The target is a rubrerythrin diiron-binding domain-containing protein from the Terrabacteria group.

Target sequence: MQKTLELAIQLEIEGQKYYLEQANKNKDNELFKVFNLLADAEKEHEKLLRKRLNDEDYVLDNSNIDKIKEVFNGLKNFDVKNTFKTTQLDVYRLAVDIEEKSIKLYQDMLKEADNDKDKELLKFLINEENQHLILFEEFVKMVSRPEEWVESAEFGLREDY

Starting minibinder sequence: SSSSSTSLKILEDLIELFSPYSFFGLKQIKERGGDDDEELKDFIKRARKMLDLLEELAEEISQ

Predicted starting complex, target first:
Amino acid sequence: MQKTLELAIQLEIEGQKYYLEQANKNKDNELFKVFNLLADAEKEHEKLLRKRLNDEDYVLDNSNIDKIKEVFNGLKNFDVKNTFKTTQLDVYRLAVDIEEKSIKLYQDMLKEADNDKDKELLKFLINEENQHLILFEEFVKMVSRPEEWVESAEFGLREDY
Amino acid sequence: SSSSSTSLKILEDLIELFSPYSFFGLKQIKERGGDDDEELKDFIKRARKMLDLLEELAEEISQ
Repeated sequence: MQKTLELAIQLEIEGQKYYLEQANKNKDNELFKVFNLLADAEKEHEKLLRKRLNDEDYVLDNSNIDKIKEVFNGLKNFDVKNTFKTTQLDVYRLAVDIEEKSIKLYQDMLKEADNDKDKELLKFLINEENQHLILFEEFVKMVSRPEEWVESAEFGLREDY
Repeated sequence: SSSSSTSLKILEDLIELFSPYSFFGLKQIKERGGDDDEELKDFIKRARKMLDLLEELAEEISQ
């Protein structure tokens, strides 16, 4: 358990660095605040895992997950063309892959958990990472939505999308 | 399932997360031009820390 928590903490730190770098690359558009919010959520996860590692008390707070849901529900109001560019596709697909694997990790840890408090922590983390996954899956769709693909049928045989 | 079987799955999950984070870190350093050795050294230090922890976890499982 202890080494698993130490590794999970290091992975959450890497997630913070990842999202902060993406925020820095998006200072001039609506994604700046989105990536900073995601980095804040990963920092909360690090703090919760450190408290669990040190047997300290903690409180599970839904404020970050509620903010991510608000972002998702507000995506229709984004300036899509100037915000989501095809050069970002690799970033969003990598984020999807990382979030899927993080969910799998916490699900496997949940199977091994032997007390209700640890189960509640892991369920909380799974739920937060799932909201991140849903958001990044939508980002992939928004970057991959070519309005002109149908006019030539040139790529009508592509199975990627 | 046995504790040993679930522990192996967790180790595999952690290894699978290490890979995409390593690709991200190296890609970011490459995009910045790579003139500042401190960023590369920090990345290697963090990667070595995670690899050491993975090795320790693998040893605990095999015992």

Every structure here is computed, and every effect on binding is a prediction drawn from those modelled interfaces, with nothing measured.

## Glutamate at position 53

Leu53, in the binder's second helix, rests against the target's Glu6 and Leu7. Does Leu53→Glu leave binding intact?

No, it is predicted to impair binding severely, and the starting design remains the incumbent. The variant finds no reliable docking position. A carboxylate probably makes a poor neighbour for both the greasy Leu7 and the negative Glu6.

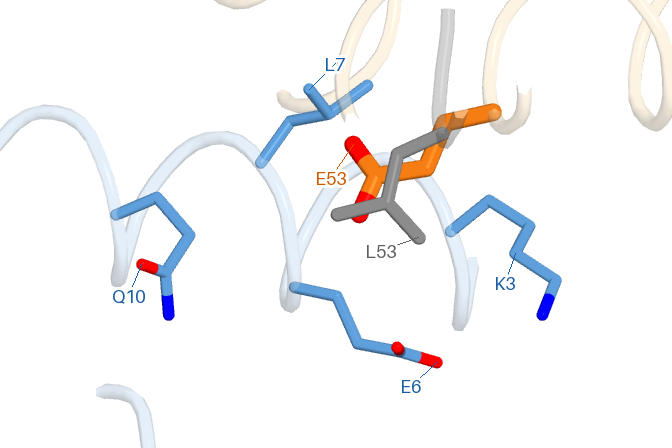
Leu53→Glu near the target's Lys3, Glu6, Leu7 and Gln10, with the old side chain gray, the new one orange and target residues blue. Throughout, dashed lines are the polar contacts of just the one model drawn; only those that persist from model to model count as bonds in the text.

## Positions 31 and 57

Glu31, in the binder's first helix, forms a salt bridge with the target's Lys25, while Leu57, in the second, touches the target's Lys3. What happens to binding when the binder carries Glu31→Asp/Leu57→His?

Binding probably deteriorates, so neither substitution is kept. Yet Asp31 retains the salt bridge, and His57 touches the target's Lys3, Thr4 and Leu7, hydrogen-bonding to Thr4. These contacts do not explain the decline, and we cannot assign it to either substitution.

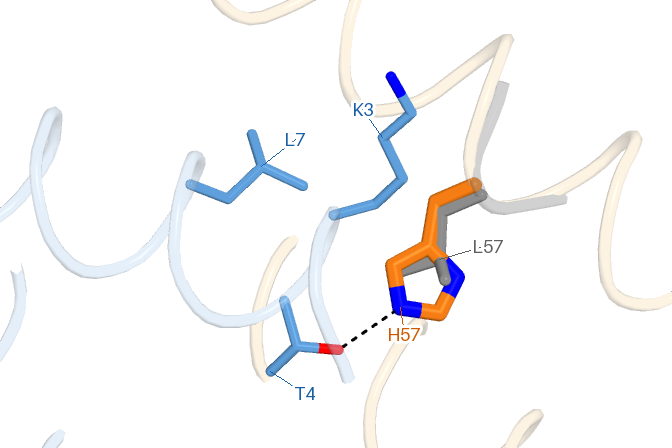
Leu57→His with the target's Lys3, Thr4 and Leu7.

## Phenylalanine at position 21

The binder's Tyr21, in the first helix, lies against the target's Leu11, Glu14, Gly15 and Ile98 and hydrogen-bonds to the backbone of Leu11. Is the Tyr21→Phe variant a stronger binder?

No, it is expected to bind about as well, and the incumbent stays. Phe21 keeps the same neighbours but lacks the hydroxyl, which suggests that the hydrogen bond contributes little.

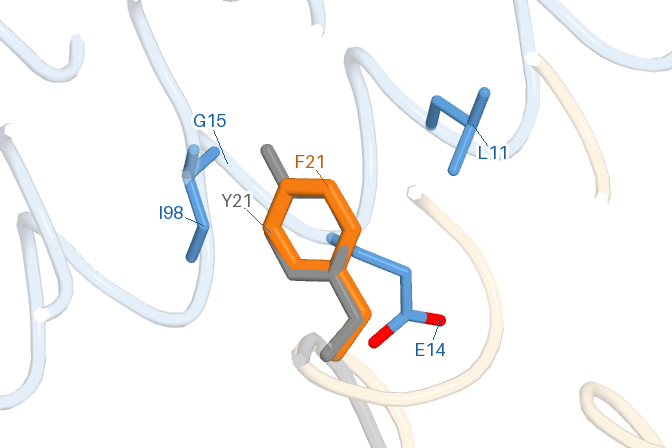
Tyr21→Phe with the target's Leu11, Glu14, Gly15 and Ile98.

## Glutamate at position 13

Asp13, in the binder's first helix, touches the target's Lys104 and Leu105, forming a salt bridge with the lysine, and sits near the like-charged Asp108. Does the Asp13→Glu variant outperform the incumbent?

No, they are predicted to perform alike, and Asp13 stays. Glu13 touches all these target residues but loses the salt bridge and remains close to Asp108's charge. The extra reach apparently buys nothing overall.

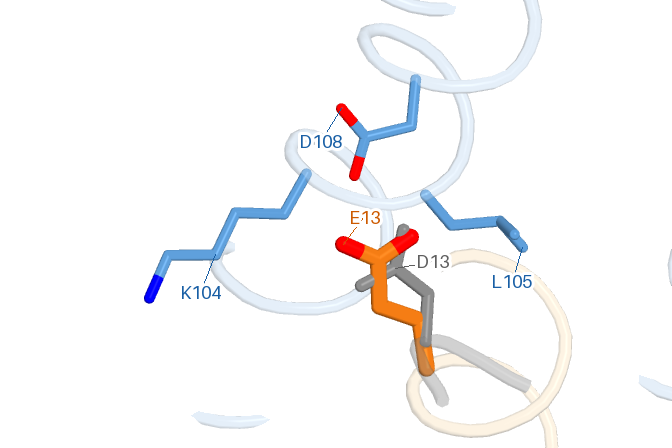
Asp13→Glu with the target's Lys104, Leu105 and Asp108.

## Asparagine at position 7

Ser7, early in the binder's first helix, only grazes the target's Glu112. Would the Ser7→Asn variant be a stronger or a weaker candidate?

Neither; its predicted binding is equivalent, and the incumbent is unchanged. Asn7 is just as marginal a neighbour to Glu112. Exchanging small polar residues at the rim probably alters little.

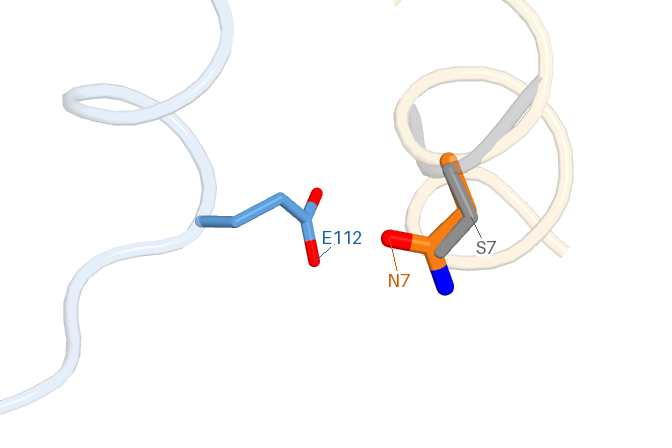
Ser7→Asn with the target's Glu112.

## Phenylalanine at position 14

Leu14, in the binder's first helix, nestles against the target's Leu7 and Leu105. Is the Leu14→Phe variant predicted to be the better binder?

No, it is predicted to be far worse, and is dropped. Phe14 makes no lasting contact with the target. Contacts appear elsewhere, but the binder's Thr6 loses the target's Glu112, and its Ile10 loses Asp108 and Met109. The rigid ring probably cannot fit where leucine does, unseating this end of the helix.

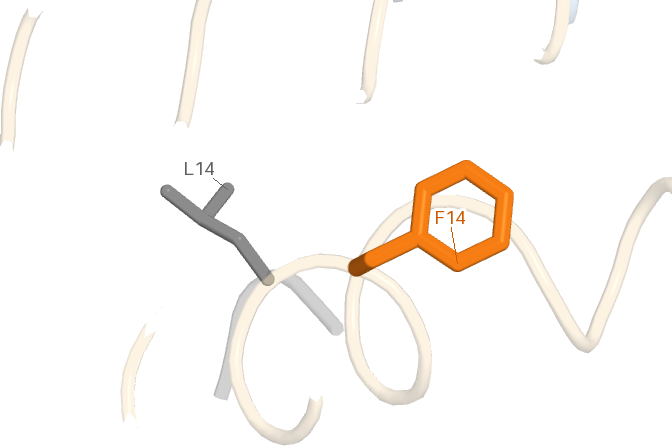
Leu14→Phe, with the old binder overlaid on the new pose.

## Positions 6 and 53

The binder's Thr6 touches the target's Glu112, and its Leu53 touches the target's Glu6 and Leu7. Does Thr6→Arg/Leu53→Trp leave binding intact?

No, predicted binding falls sharply, and the incumbent holds. No dependable complex emerges. Tryptophan may be too bulky for the space beside Leu7, but with arginine arriving alongside it, the cause stays open.

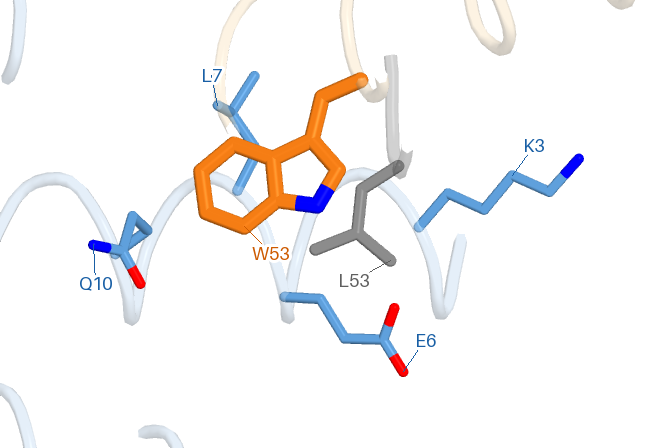
Leu53→Trp with the target's Lys3, Glu6, Leu7 and Gln10.

## Positions 7 and 46

The binder's Ser7 skims the target's Glu112. Its Arg46, in the second helix, forms a salt bridge with the target's Glu14 and lies against the like-charged Lys17. What happens to binding with Ser7→His/Arg46→Lys?

It probably deteriorates, and the pair is set aside. His7 gains a hydrogen bond to Glu112, but Lys46 loses the salt bridge while staying near Lys17. The binder's Lys49, Met50 and Leu53 also shed contacts. Arginine's longer reach may help hold the second helix down, though this design does not isolate it.

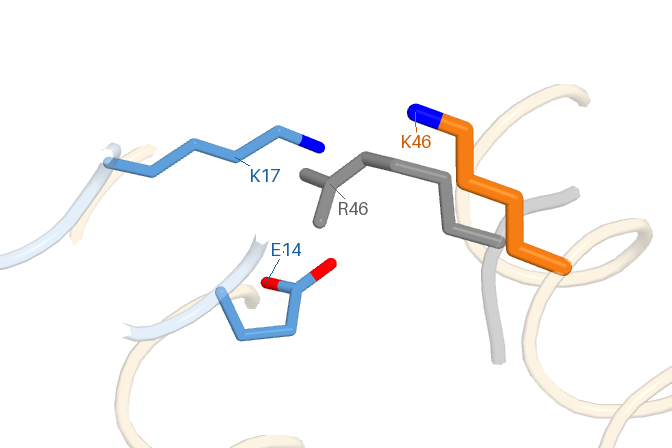
Arg46→Lys with the target's Glu14 and Lys17.

## Phenylalanine at position 10

Ile10, in the binder's first helix, sits against the target's Asp108 and Met109. Is the Ile10→Phe variant a stronger binder?

No, it is modelled as a much weaker one, so Ile10 stays. Phe10 touches the same residues, while the binder's Lys9 comes near the target's like-charged Lys104 and its Leu57 leaves the target's Lys3. The ring may nudge the binder out of place, although these small changes hardly account for so large a loss.

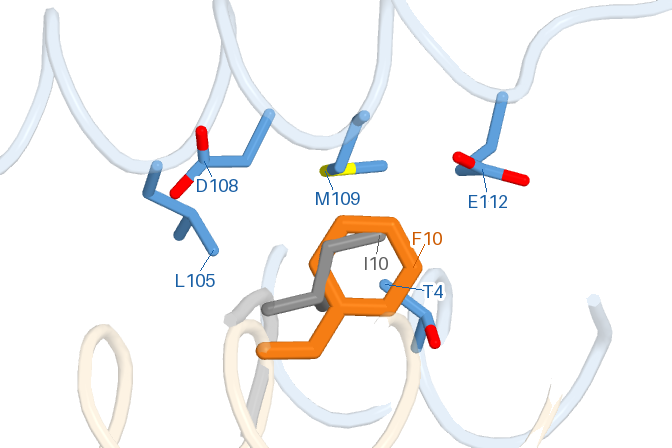
Ile10→Phe with the target's Thr4, Leu105, Asp108, Met109 and Glu112.

## Positions 21 and 28

The binder's Tyr21 covers the target's Leu11, Glu14, Gly15 and Ile98. Further along the helix, Gln28 touches the target's Glu21 and hydrogen-bonds to its Lys25. Does the Tyr21→Ile/Gln28→His variant outperform the incumbent?

No, their predicted binding is alike, and the incumbent remains. Ile21 gives up Gly15 and the backbone hydrogen bond, and His28 hydrogen-bonds to the target's Glu21 in place of Lys25. The binder's Phe23 and Phe24 gain contact with the target's Leu94 and Ile98, respectively, perhaps making up for the lost ring.

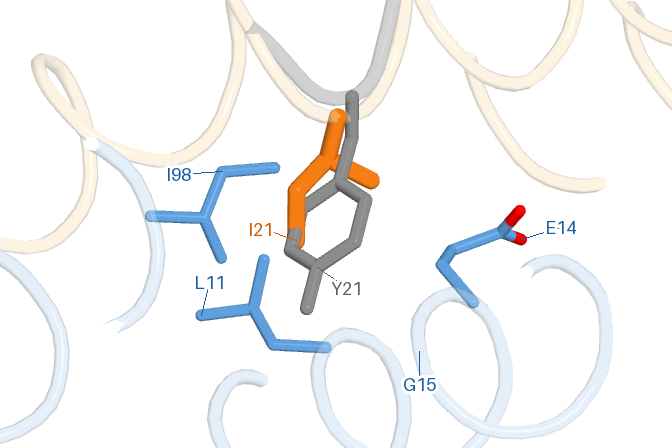
Tyr21→Ile with the target's Leu11, Glu14, Gly15 and Ile98.

## Serine at position 28

Consider the binder's Gln28 alone, with its contact to the target's Glu21 and hydrogen bond to Lys25. Would the Gln28→Ser variant be a stronger or a weaker candidate?

Neither; it seems equivalent in the prediction, and Gln28 stays. Ser28 hydrogen-bonds to the target's Glu21. This polar patch appears content with several kinds of hydrogen-bonding partner.

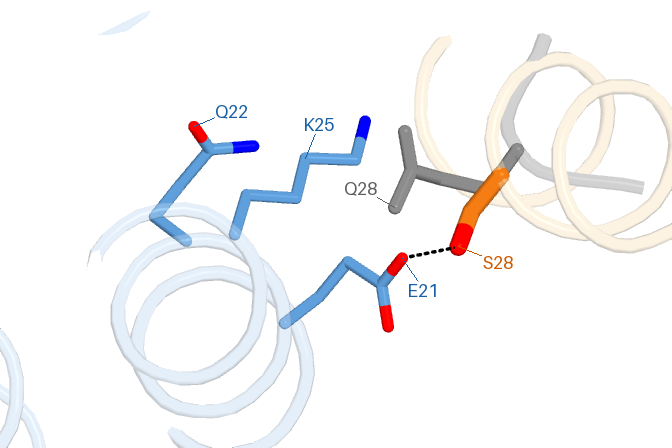
Gln28→Ser with the target's Glu21, Gln22 and Lys25.

## Arginine at position 53

We return to the binder's Leu53, beside the target's Glu6 and Leu7. Is the Leu53→Arg variant predicted to be the better binder?

No, it is predicted to be far worse, and is discarded. One might expect arginine to pair with Glu6, but no credible binding position is found. Both charges have now fared badly here, as has the design containing tryptophan, suggesting a need for a moderately sized hydrophobic side chain against Leu7.

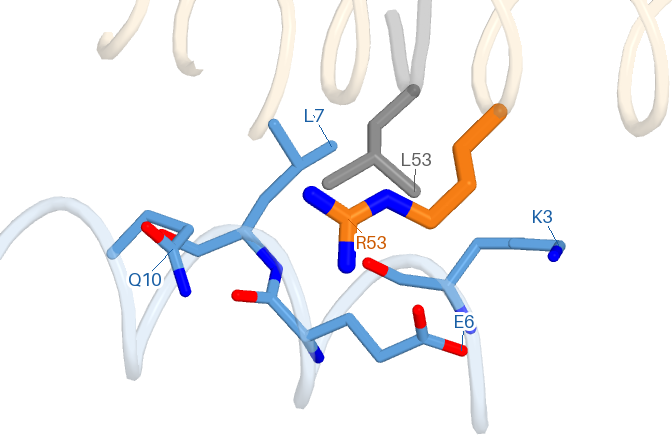
Leu53→Arg near the target's Lys3, Glu6, Leu7 and Gln10.

## Glutamate at position 21

The binder's Tyr21 still lies against the target's Leu11, Glu14, Gly15 and Ile98. Does Tyr21→Glu leave binding intact?

Yes, and it is predicted to improve it, making this the new incumbent. The binder shifts, and its Glu21 merely brushes the target's Leu94. The binder's Glu16 gains a salt bridge to Lys101, Thr6 reaches Asp108, and Ile10 trades Met109 for Leu105, while Asp13 loses its salt bridge to Lys104. Since the glutamate itself does so little, the gain probably comes from the new placement, though the contacts do not settle why.

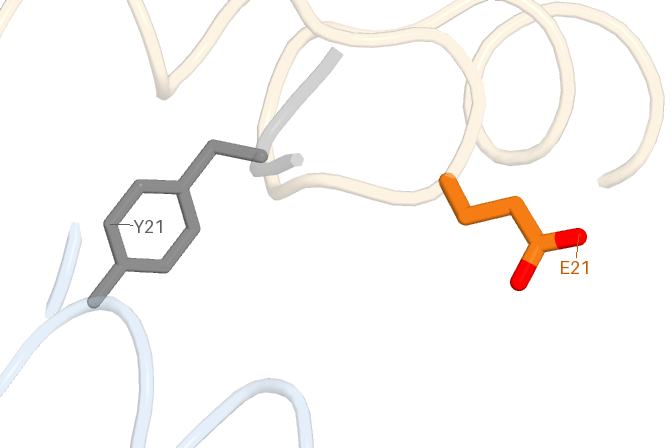
Tyr21→Glu, with the old binder overlaid on the new pose.

## Positions 13 and 32

In this incumbent, the binder's Asp13 sits near the target's like-charged Asp108, and its Arg32, in the first helix, forms a salt bridge with the target's Glu21. What happens to binding with Asp13→Ala/Arg32→Gln?

It probably deteriorates greatly, and neither substitution is carried forward. The variant has no trustworthy docked structure. Alanine should relieve a repulsion, so losing the arginine's salt bridge is a plausible cause, but neither substitution is tested alone.

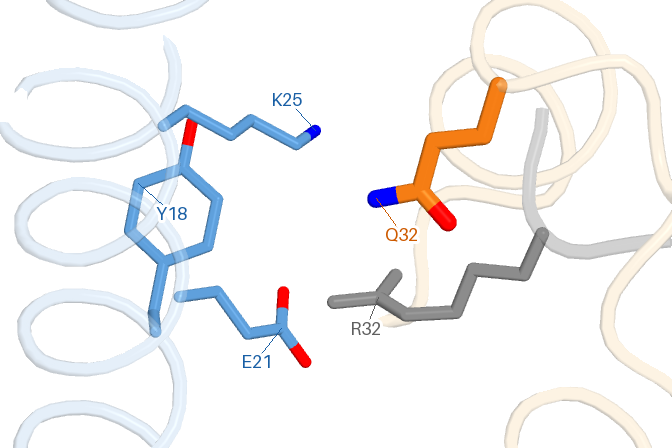
Arg32→Gln near the target's Tyr18, Glu21 and Lys25.

## Positions 20 and 21

In the incumbent's first helix, Pro20 has no persistent target contact and Glu21 just brushes the target's Leu94. Is the Pro20→Ile/Glu21→Tyr variant a stronger binder?

Yes, it is predicted to be stronger, and it becomes the incumbent. The binder shifts again: Ile20 lies against the target's Leu94, Ile98 and Lys101, and Tyr21 returns to Leu11, Glu14, Gly15 and Ile98. The binder's Ile10 regains Met109 and Asp13 regains Lys104 and Leu105, while Glu16 loses its salt bridge.

With tyrosine restored, only Pro20→Ile separates this design from the start, so the gain over the start belongs to that substitution. Isoleucine probably covers the hydrophobic patch better than proline, which touched only Ile98 there. It also supplies the backbone NH that proline lacks, which may steady the helix.

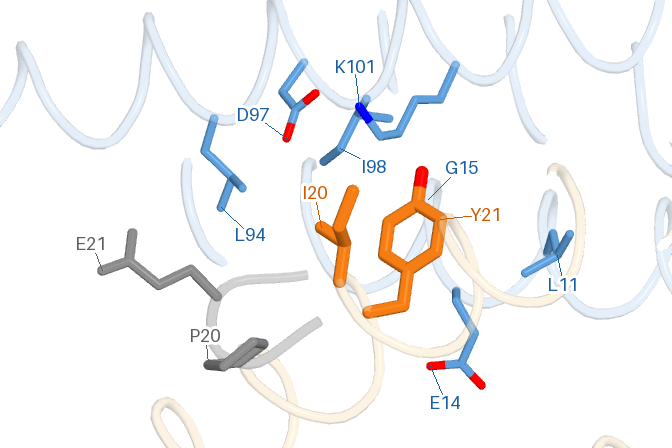
Pro20→Ile/Glu21→Tyr with the target's Leu11, Glu14, Gly15, Leu94, Asp97, Ile98 and Lys101.

## Positions 6 and 9

Early in the first helix, the binder's Thr6 touches the target's Glu112, and its Lys9 sits near the like-charged Lys111. Does the Thr6→Ile/Lys9→Arg variant outperform the incumbent?

No, they are expected to perform alike, and the incumbent stays. Ile6 touches the target's Asp108, Lys111 and Glu112, and Arg9 touches Asp108. Extra contact along this charged, presumably exposed rim seems to be worth little.

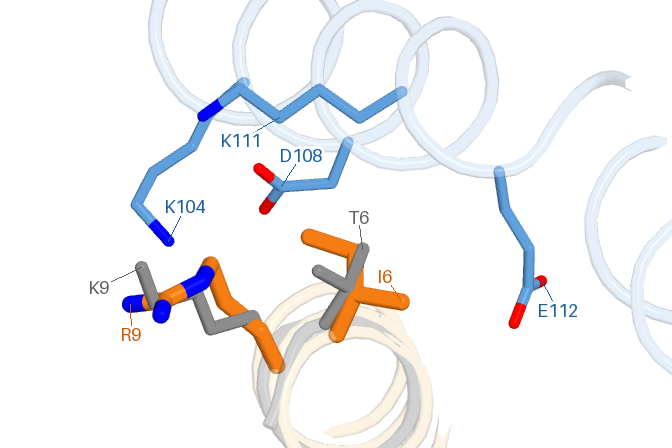
Thr6→Ile/Lys9→Arg with the target's Lys104, Asp108, Lys111 and Glu112.

## Arginine at position 9

Now take only the binder's Lys9, near the target's Lys111. Would the Lys9→Arg variant be a stronger or a weaker candidate?

Neither; it is modelled as equivalent, and Lys9 stays. Arg9 makes only glancing contact with the target's Lys104 and Asp108, probably too little to matter.

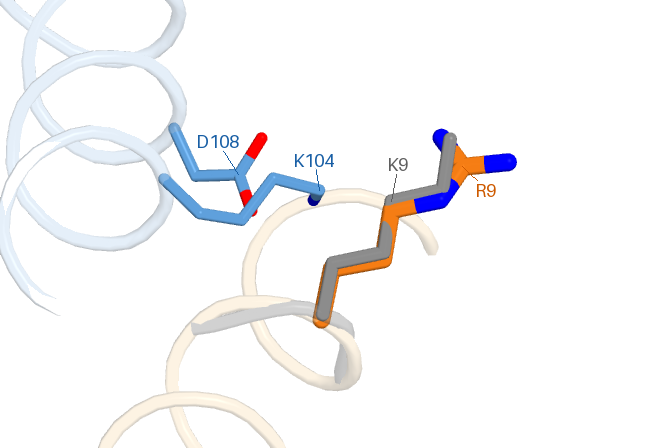
Lys9→Arg with the target's Lys104 and Asp108.

## What the target wants

The best design is the starting binder with Pro20→Ile alone. It is predicted to bind far better than the start, and its interface is modelled with confidence.

Final sequence: SSSSSTSLKILEDLIELFSIYSFFGLKQIKERGGDDDEELKDFIKRARKMLDLLEELAEEISQ

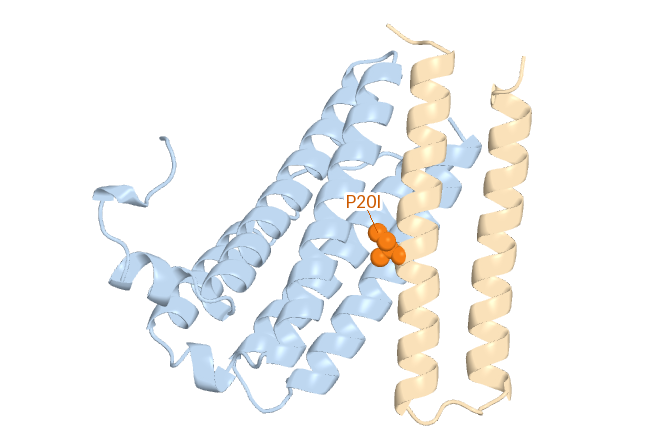
The final complex, with the target pale blue, the binder pale orange and the side chain that differs from the start as orange spheres.

The predictions favor aliphatic side chains of moderate size along the target's helices. The binder's Ile10 meets Met109, Leu14 meets Leu7 and Leu105, Ile20 covers Leu94 and Ile98, and Leu53 rests on Leu7. Its Leu17, against Leu11, Ile98 and Leu105, belongs to this core but is never varied. The predictions disfavor phenylalanine at binder positions 10 and 14, proline at 20, and either charge, and perhaps tryptophan, at 53.

Around the core, they favor keeping the binder's Arg32 and Arg46 paired with the target's Glu21 and Glu14, respectively, though this evidence comes only from paired substitutions. Binder position 21 is adaptable: the best design has tyrosine, but with Pro20 present, phenylalanine does as well and glutamate does better in a shifted pose. Binder positions 7, 9 and 28 accept other polar residues, and 13 accepts either acid, without predicted gain. The largest predicted reward comes from a helix-compatible hydrophobic side chain against the target's Leu94 and Ile98.